Biochemist: The target is PulF, a component of the type II secretory pathway: MTMDAQADSKAAQPKEPEMSEERPEKTKRPQQVYTLVVEVGRHDGDGLPDNATGAALLCYASGVDEAEAVRETVAILKQADMAPLDVTGYGTLEDRLRDGPEVSDEEHELMERALAENSVVVAQVTPFTGDNA

The starting antibody Fv, numbered sequentially along each chain, is: VH: DVQLQESGPSLVKPSQTLSLTCSVTGDSITRKAWSWIRKFPGNRLEYMGYVYPDGDAYYNPSLKSRISITRDTSKNQYYLDLNSVTTEDTATYYCANRRLDYWGQGTLVTVSA VL: DIVLTQSPATLSVTPGNSVSLSCRASQSVRSHLHWYQQKSHESPRLLIKFASTRESGIPSRFSGSGSGTDFTLSINSVETEDFGMYFCQQDYTNYLTFGGGTKLEIK

Predicted starting complex, target first:
Amino acid sequence: MTMDAQADSKAAQPKEPEMSEERPEKTKRPQQVYTLVVEVGRHDGDGLPDNATGAALLCYASGVDEAEAVRETVAILKQADMAPLDVTGYGTLEDRLRDGPEVSDEEHELMERALAENSVVVAQVTPFTGDNA
Amino acid sequence: DVQLQESGPSLVKPSQTLSLTCSVTGDSITRKAWSWIRKFPGNRLEYMGYVYPDGDAYYNPSLKSRISITRDTSKNQYYLDLNSVTTEDTATYYCANRRLDYWGQGTLVTVSA
Amino acid sequence: DIVLTQSPATLSVTPGNSVSLSCRASQSVRSHLHWYQQKSHESPRLLIKFASTRESGIPSRFSGSGSGTDFTLSINSVETEDFGMYFCQQDYTNYLTFGGGTKLEIK
């Protein structure tokens, strides 16, 4: 099931208010790469095992701020027929290098790829089954 | 932790637009999917629609031409607009997250001439 | 649309007795069926998620069973605080639906 097939009820949406205007400033903020964990529910065609109640997806997402990174990640997951219900942020690559959990060489490479391509990388899908619900 | 509170008018005239606000505390509305549900006299529940963390909204097909769910991320609020109401829209309206494990207290809206 | 049919519509019971509430889906929802309690003047409260998993803080006298199309909520030794409405709800599809409810009332 795709969002479009189920979304006869999807209406043209008014634009949401933004905290800041999208007018360019003389100095633009650089893109950064964010570590996000997205909890998805179940949705027809999501590709998750039949016995799963949902999944946790580890994502690396480029954005000028976390809100943009979240919006882009959610949009990509919806295109993959998933139901992104909840997002937890773990900061930028800089935040993790300064304060946080170690970043492996493999993880660092994926984060750099997301940043360079201005994209979203889904690094891991962990289905919730009866053992780890 | 996460708390939701509905607000808006308790009385709306037929053919007008019902507009409700859900104020969310304890989390950013940009991180979760959020819902509107209503309970009719006679205790029937109807799921009305939801908005994803990216701001896209999805609606119950029975309401699709009349309903709009939007957000104001700067106020941490999301909204229900239901157009062209009739007395059949009299109900208690609830906001909740998409998983339906956090609910507001509900607000009764009566549609009456 | 997946229609959820709850029965009975009303169930009168003396506290201390056990009851079972039925929810039947018009097509399979696998295990994506959840149970809610709503007491007078309160918001719905999640009792059982995914057919059989009790939500944190819910008394052990509540249990759920079933899969596919036929589901049961059981209340062992009903207490006076249990009276109210009970709803099943499915989220197998993005068109979430509720059952019509069962009113549990004192006999």

Structural biologist: Every structure and binding outcome here is a prediction, with no measurement behind it.

Biochemist: What does light N94S do in CDR-L3?

Structural biologist: The asparagine only grazes target H43, and predicted binding is essentially unchanged. The pose shifts, but serine is just as marginal a contact, so the starting design stays the current lead.

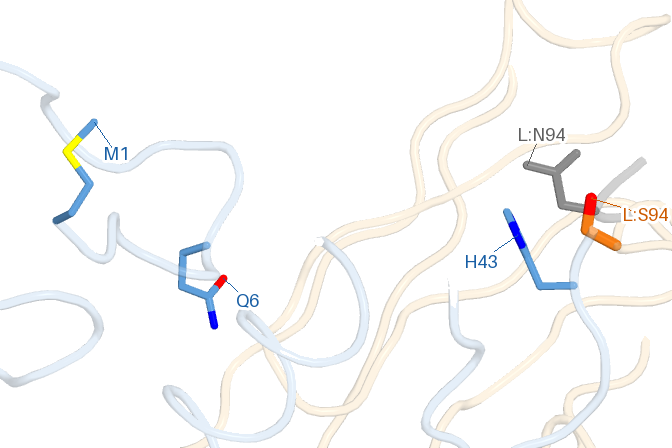
Light N94S near target H43, with the old side chain gray, the new one orange and target residues blue. Throughout, dashed lines are the polar contacts of just the one model drawn; some don't hold up in repeat predictions, and the text doesn't count them.

Biochemist: What about heavy R31L, heavy Y50H and light H32N together?

Structural biologist: Heavy R31 makes a salt bridge with target E66 and a backbone hydrogen bond with V87. Heavy Y50 has no stable contact, and light H32 rests against target R42 and T53. The variant brings a large predicted gain and becomes the current lead.

Heavy L31 keeps the backbone bond and packs against target V70 and V87, while light N32 hydrogen-bonds to the backbone of target T53. Heavy H50 makes no lasting contact. The pose shifts: light R30, Y92 and N94 settle against target D50, R42 and H43 respectively, and heavy K32 loses its salt bridge to target D86. Leucine plausibly suits the two valines, but no mutation can be credited alone.

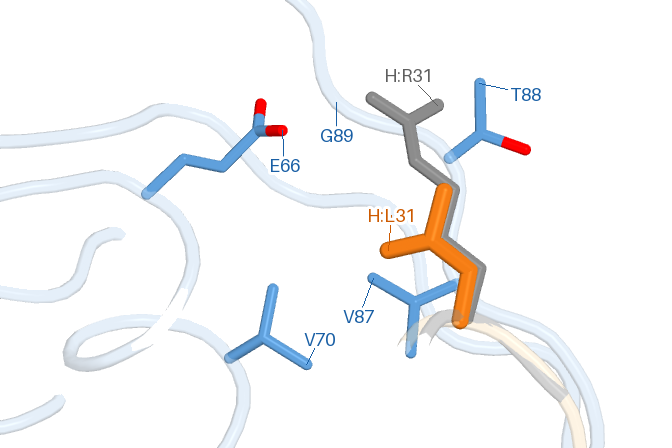
Heavy R31L with target E66, V70 and V87.

Biochemist: And heavy D56T, in CDR-H2?

Structural biologist: The aspartate forms a salt bridge with K78 on a target helix. Replacing it is predicted to weaken binding. Threonine still hydrogen-bonds to that lysine, but a neutral hydroxyl is probably a poorer partner than a carboxylate. Heavy P53 also gains contact with target V87, while heavy L31 loses target V70.

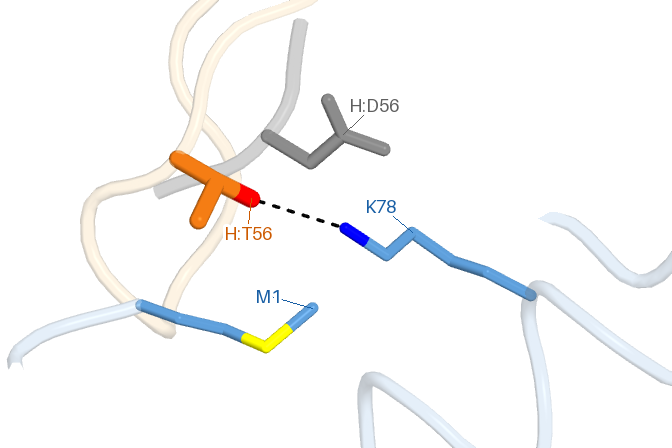
Heavy D56T beside target K78.

Biochemist: How does heavy R99F fare in CDR-H3?

Structural biologist: The arginine pairs with target E39 and D86 and lies against L85. With phenylalanine, the modelled interaction gets stronger, making this the current lead. The salt bridges go, the ring packs against target E39 and L85, and light Y92 gains a hydrogen bond to the backbone of target D50. Covering this strand surface may be worth more than charge pairs that cost energy to dehydrate.

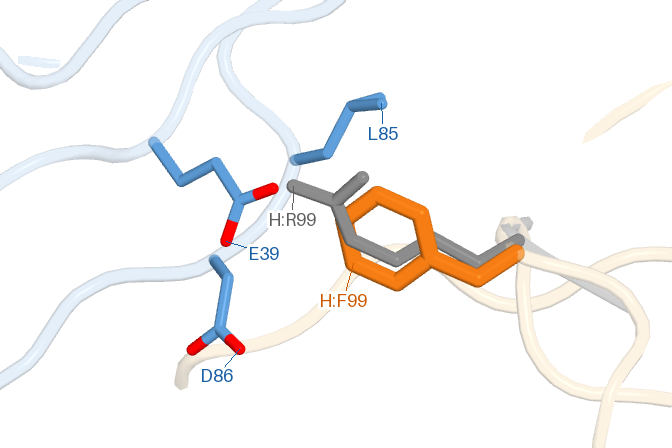
Heavy R99F with target E39, L85 and D86.

Biochemist: Suppose we combine heavy L31R, light N32F and light D91G.

Structural biologist: Heavy L31 sits against target V70 and V87, light N32 bonds to the backbone of target T53, and light D91 brushes target R42. The calculation strongly disfavors the combination and gives no reliable pose. Losing both the leucine packing and the asparagine's hydrogen bond could explain it, though the effects can't be separated.

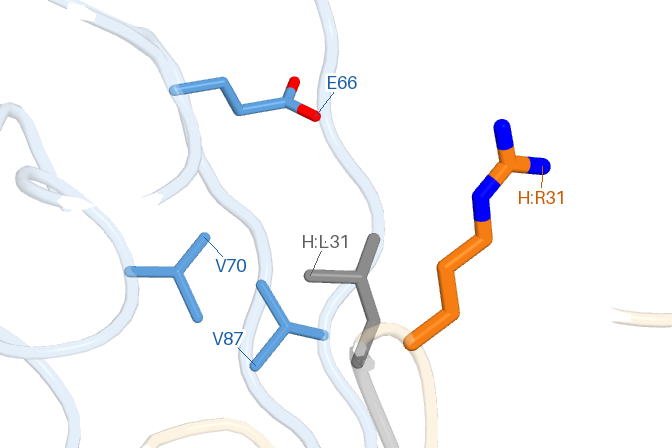
Heavy L31R laid onto the earlier pose, near target E66, V70 and V87.

Biochemist: What happens with heavy R98K, light N32R and light Y92R?

Structural biologist: Heavy R98 leans on target L85, and light N32 holds target T53. Light Y92 lies against target R42 and bonds to the backbone of D50. The predicted loss is large, and the antibody can't be placed with confidence. New arginines near target R42 might be crowded or repelled, but any of the mutations could be responsible.

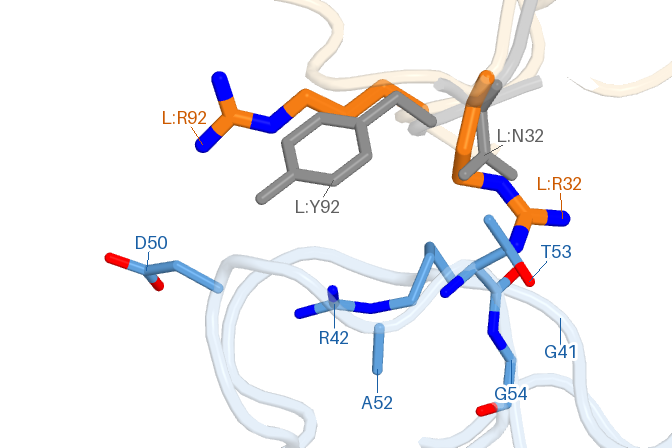
Light Y92R and N32R laid onto the earlier pose, near target R42, D50 and T53.

Biochemist: What does light N94S do in the current lead?

Structural biologist: Here the asparagine packs against target H43, and the mutation is predicted to diminish binding. Serine hydrogen-bonds to that histidine but gives up the packing. That may be why a swap that was neutral at a glancing contact now has a cost.

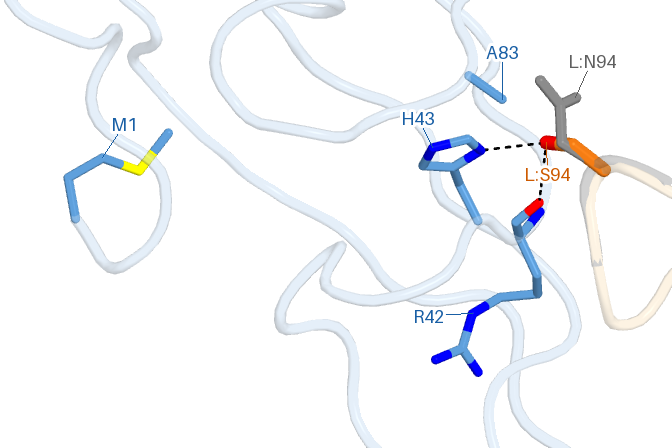
Light N94S with target R42 and H43.

Biochemist: And heavy L31R with heavy H50Y and light Y95T?

Structural biologist: Only the leucine has steady contacts, with target V70 and V87. The modelled interaction gets weaker. Heavy R31 regains the salt bridge to target E66 and keeps V87, but leaves V70. Heavy Y50 now reaches target L85, while light T95 finds no partner. Light N94 gains a hydrogen bond to target H43, and light Y92 loses its bond to target D50. This fits a preference for leucine at heavy 31 without isolating it.

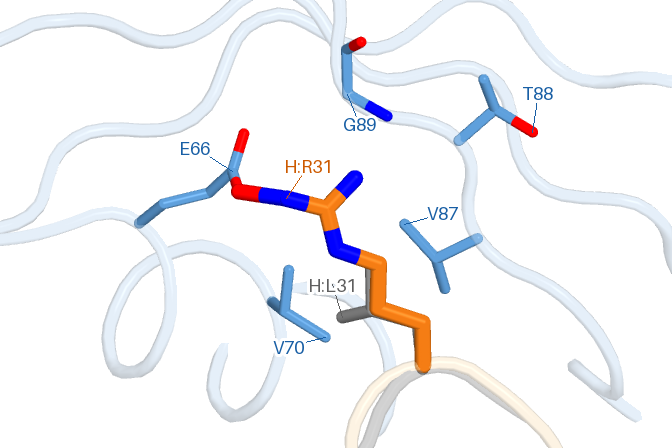
Heavy L31R with target E66, V70 and V87.

Biochemist: What about light N32Y alone?

Structural biologist: The asparagine nestles against target T53 and bonds to its backbone. Tyrosine is predicted to weaken binding sharply, leaving no trustworthy pose. The site probably needs a compact polar group. The variants carrying phenylalanine or arginine here also lost their poses, while the starting histidine was accommodated in a different pose.

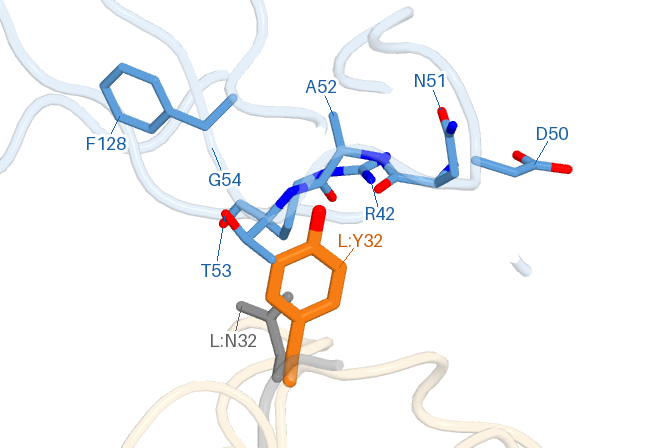
Light N32Y laid onto the earlier pose, near target R42, D50 and T53.

Biochemist: How do heavy Y52F, light Y92F and light T93R work out together?

Structural biologist: Heavy Y52 lies across target K78, A83 and P84. Light Y92 contacts target R42 and the D50 backbone, and light T93 skims target R42 and D44. The result is a large predicted loss, with no dependable pose. Both tyrosines lose their hydroxyls and a positive charge arrives near target R42, but which matters most is unresolved.

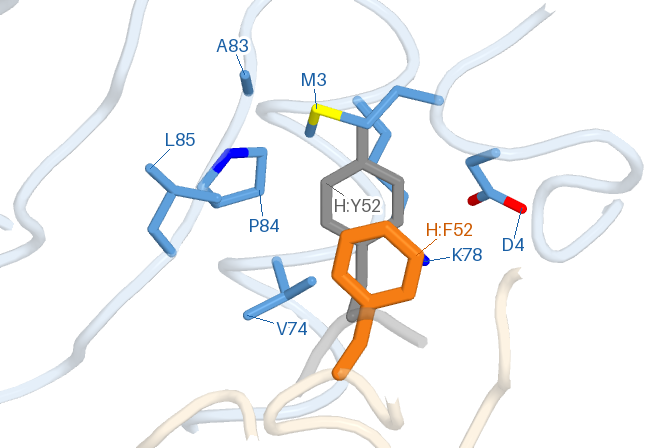
Heavy Y52F with target K78, A83 and P84.

Biochemist: Take heavy P53F, G55W and Y59A, all in CDR-H2.

Structural biologist: The proline touches target V74 and V87, while the other two have no consistent contact. This set is heavily disfavored by the calculation, and its placement is uncertain. Proline and glycine often shape turns, so large rings in their place may distort the loop or crowd the target helix.

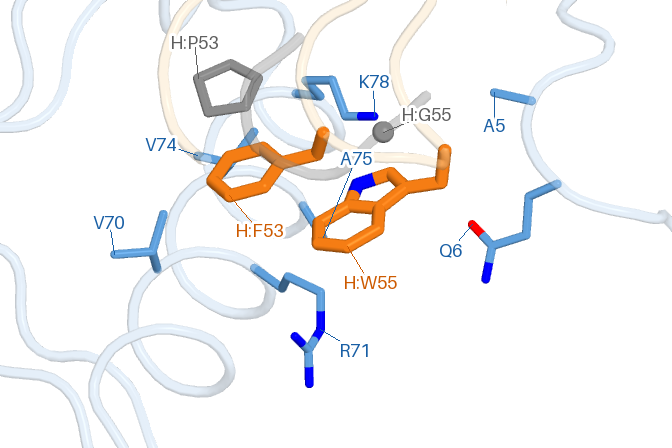
Heavy P53F and G55W laid onto the earlier pose, near target R71, V74 and K78.

Biochemist: What does heavy D54F do?

Structural biologist: The aspartate sits against target R71 and V74 and forms a salt bridge with K78. The modelled interaction gets much weaker, and no clear pose emerges. A small acid likely suits this positively charged helix face, whereas phenylalanine adds bulk and can't make the salt bridge.

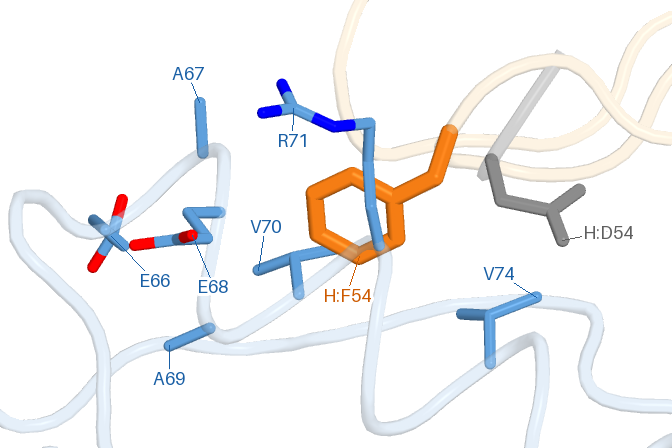
Heavy D54F laid onto the earlier pose, near target V70, R71 and V74.

Biochemist: And heavy L31N, K32R and D56G?

Structural biologist: Those residues contact target V70 and V87, D86, and K78, respectively. The variant is predicted to diminish binding greatly and has no convincing pose. It removes a hydrophobic contact and a salt bridge at once. The earlier threonine result suggests that losing heavy D56 contributes, though its share is unknown.

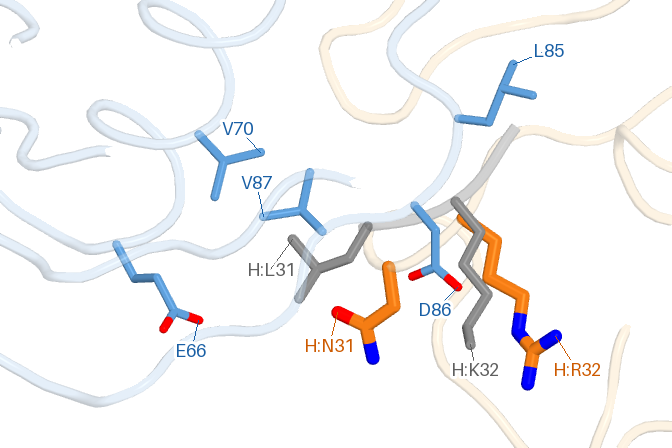
Heavy L31N and K32R laid onto the earlier pose, near target V70, D86 and V87.

Biochemist: What about heavy D54T, heavy Y59K and light S31T?

Structural biologist: Heavy D54 engages target R71, V74 and K78. Heavy Y59 has no regular partner, and light S31 just brushes target T53. There is a steep predicted loss, with the pose left undetermined. Threonine is small, so missing charge could be what this shares with heavy D54F, although the accompanying mutations cloud that inference.

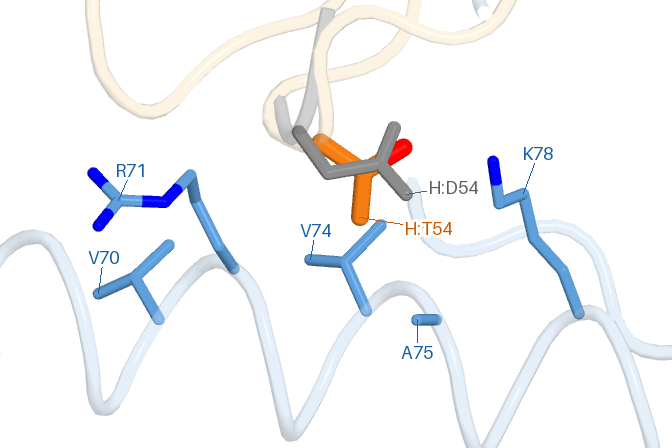
Heavy D54T laid onto the earlier pose, near target R71, V74 and K78.

Biochemist: How do heavy F99Y, heavy D101E and light R30S fare?

Structural biologist: Heavy F99 covers target E39 and L85, and heavy D101 makes no steady contact. Light R30 holds target D50 through packing, a salt bridge and a hydrogen bond to its backbone. The combination is predicted to boost binding and becomes the current lead.

Heavy Y99 keeps target L85 and adds a hydrogen bond to E39. Heavy E101 still has no partner, and light S30 only grazes target D50 and N51. Tyrosine plausibly helps by serving both a nonpolar and an acidic neighbor, but its effect isn't isolated. The light R30 salt bridge appears dispensable here.

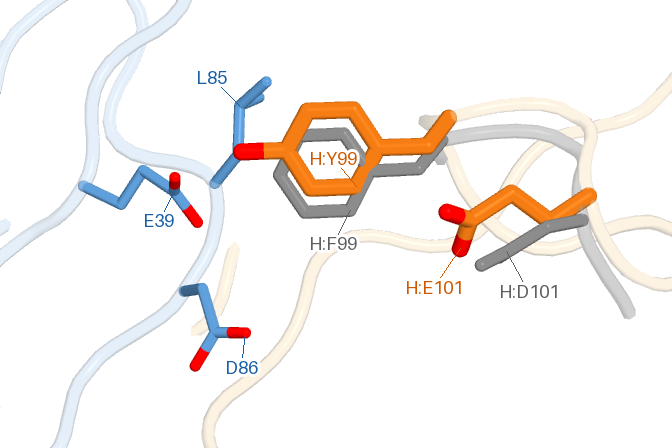
Heavy F99Y and D101E, with target E39, L85 and D86.

Biochemist: What happens with heavy K32G, in CDR-H1?

Structural biologist: The lysine lies against target D86. Glycine is strongly disfavored by the calculation, and no reliable pose remains. It removes that packing and may loosen the backbone between heavy L31 and A33, both of which hydrogen-bond to the target strand.

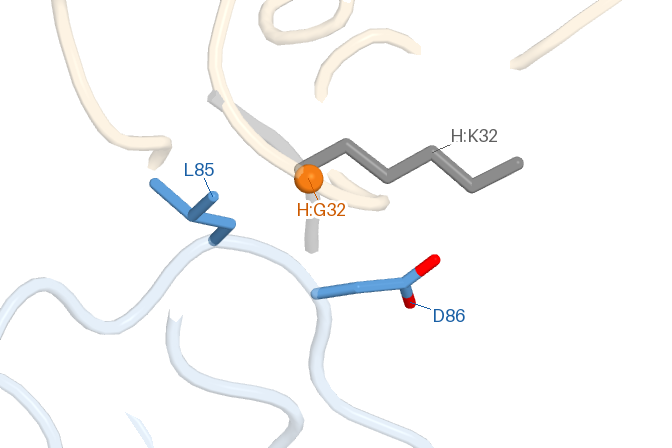
Heavy K32G laid onto the earlier pose, near target L85 and D86.

Biochemist: And heavy A33V?

Structural biologist: The alanine packs against target L85, and their backbones share a hydrogen bond. Valine brings a large predicted loss. It still touches L85, but the backbone bond is gone, perhaps because the branched side chain holds the chains apart. Heavy Y52 trades target A83 for V74, and heavy P53 loses target V87. Heavy K32 regains its salt bridge to target D86, apparently without making up the difference.

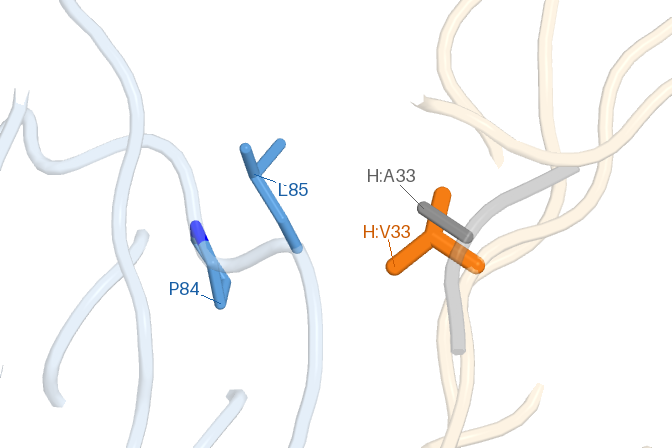
Heavy A33V beside target P84 and L85.

Biochemist: Which design comes out best overall?

Structural biologist: The one carrying heavy R31L, Y50H, R99Y and D101E, with light R30S and H32N. Its modelled interface is confident, and its predicted binding is far stronger than the starting design's.

Its sequence is: VH: DVQLQESGPSLVKPSQTLSLTCSVTGDSITLKAWSWIRKFPGNRLEYMGHVYPDGDAYYNPSLKSRISITRDTSKNQYYLDLNSVTTEDTATYYCANRYLEYWGQGTLVTVSA VL: DIVLTQSPATLSVTPGNSVSLSCRASQSVSSNLHWYQQKSHESPRLLIKFASTRESGIPSRFSGSGSGTDFTLSINSVETEDFGMYFCQQDYTNYLTFGGGTKLEIK

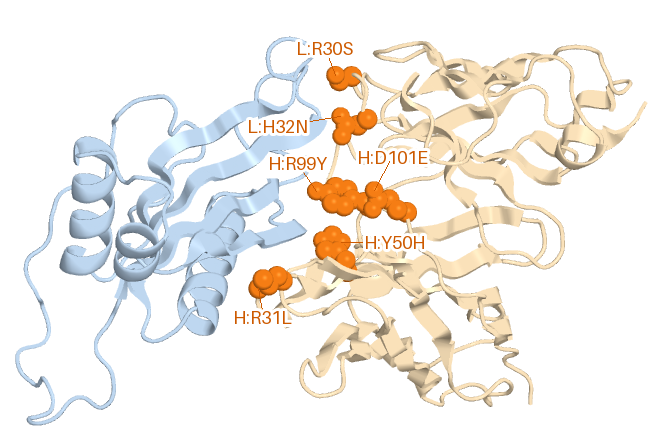
The final complex, with the target pale blue, the binder pale orange and side chains that differ from the start as orange spheres.

Biochemist: So what does this target want from a binder?

Structural biologist: The predictions favor close backbone pairing between CDR-H1 and the target strand from L85 to V87. That goes with alanine at heavy 33, lysine at heavy 32 and, less certainly, leucine at heavy 31 against target V70 and V87. They favor aspartates at heavy 54 and 56 for target K78, and an aromatic ring at heavy 99 over target L85, with tyrosine also able to bond to E39.

On the light chain, they favor asparagines at 32 and 94, facing target T53 and H43. Heavy Y52, P53 and R98 and light Y92 also carry the interface, though they were changed only in combinations.

The calculations argue against bulk at heavy 33 or light 32, glycine at heavy 32, and removing the acids facing target K78. Elsewhere, they favor some variants that give up salt bridges, so a charge pair should be weighed against the packing and backbone bonds that could replace it.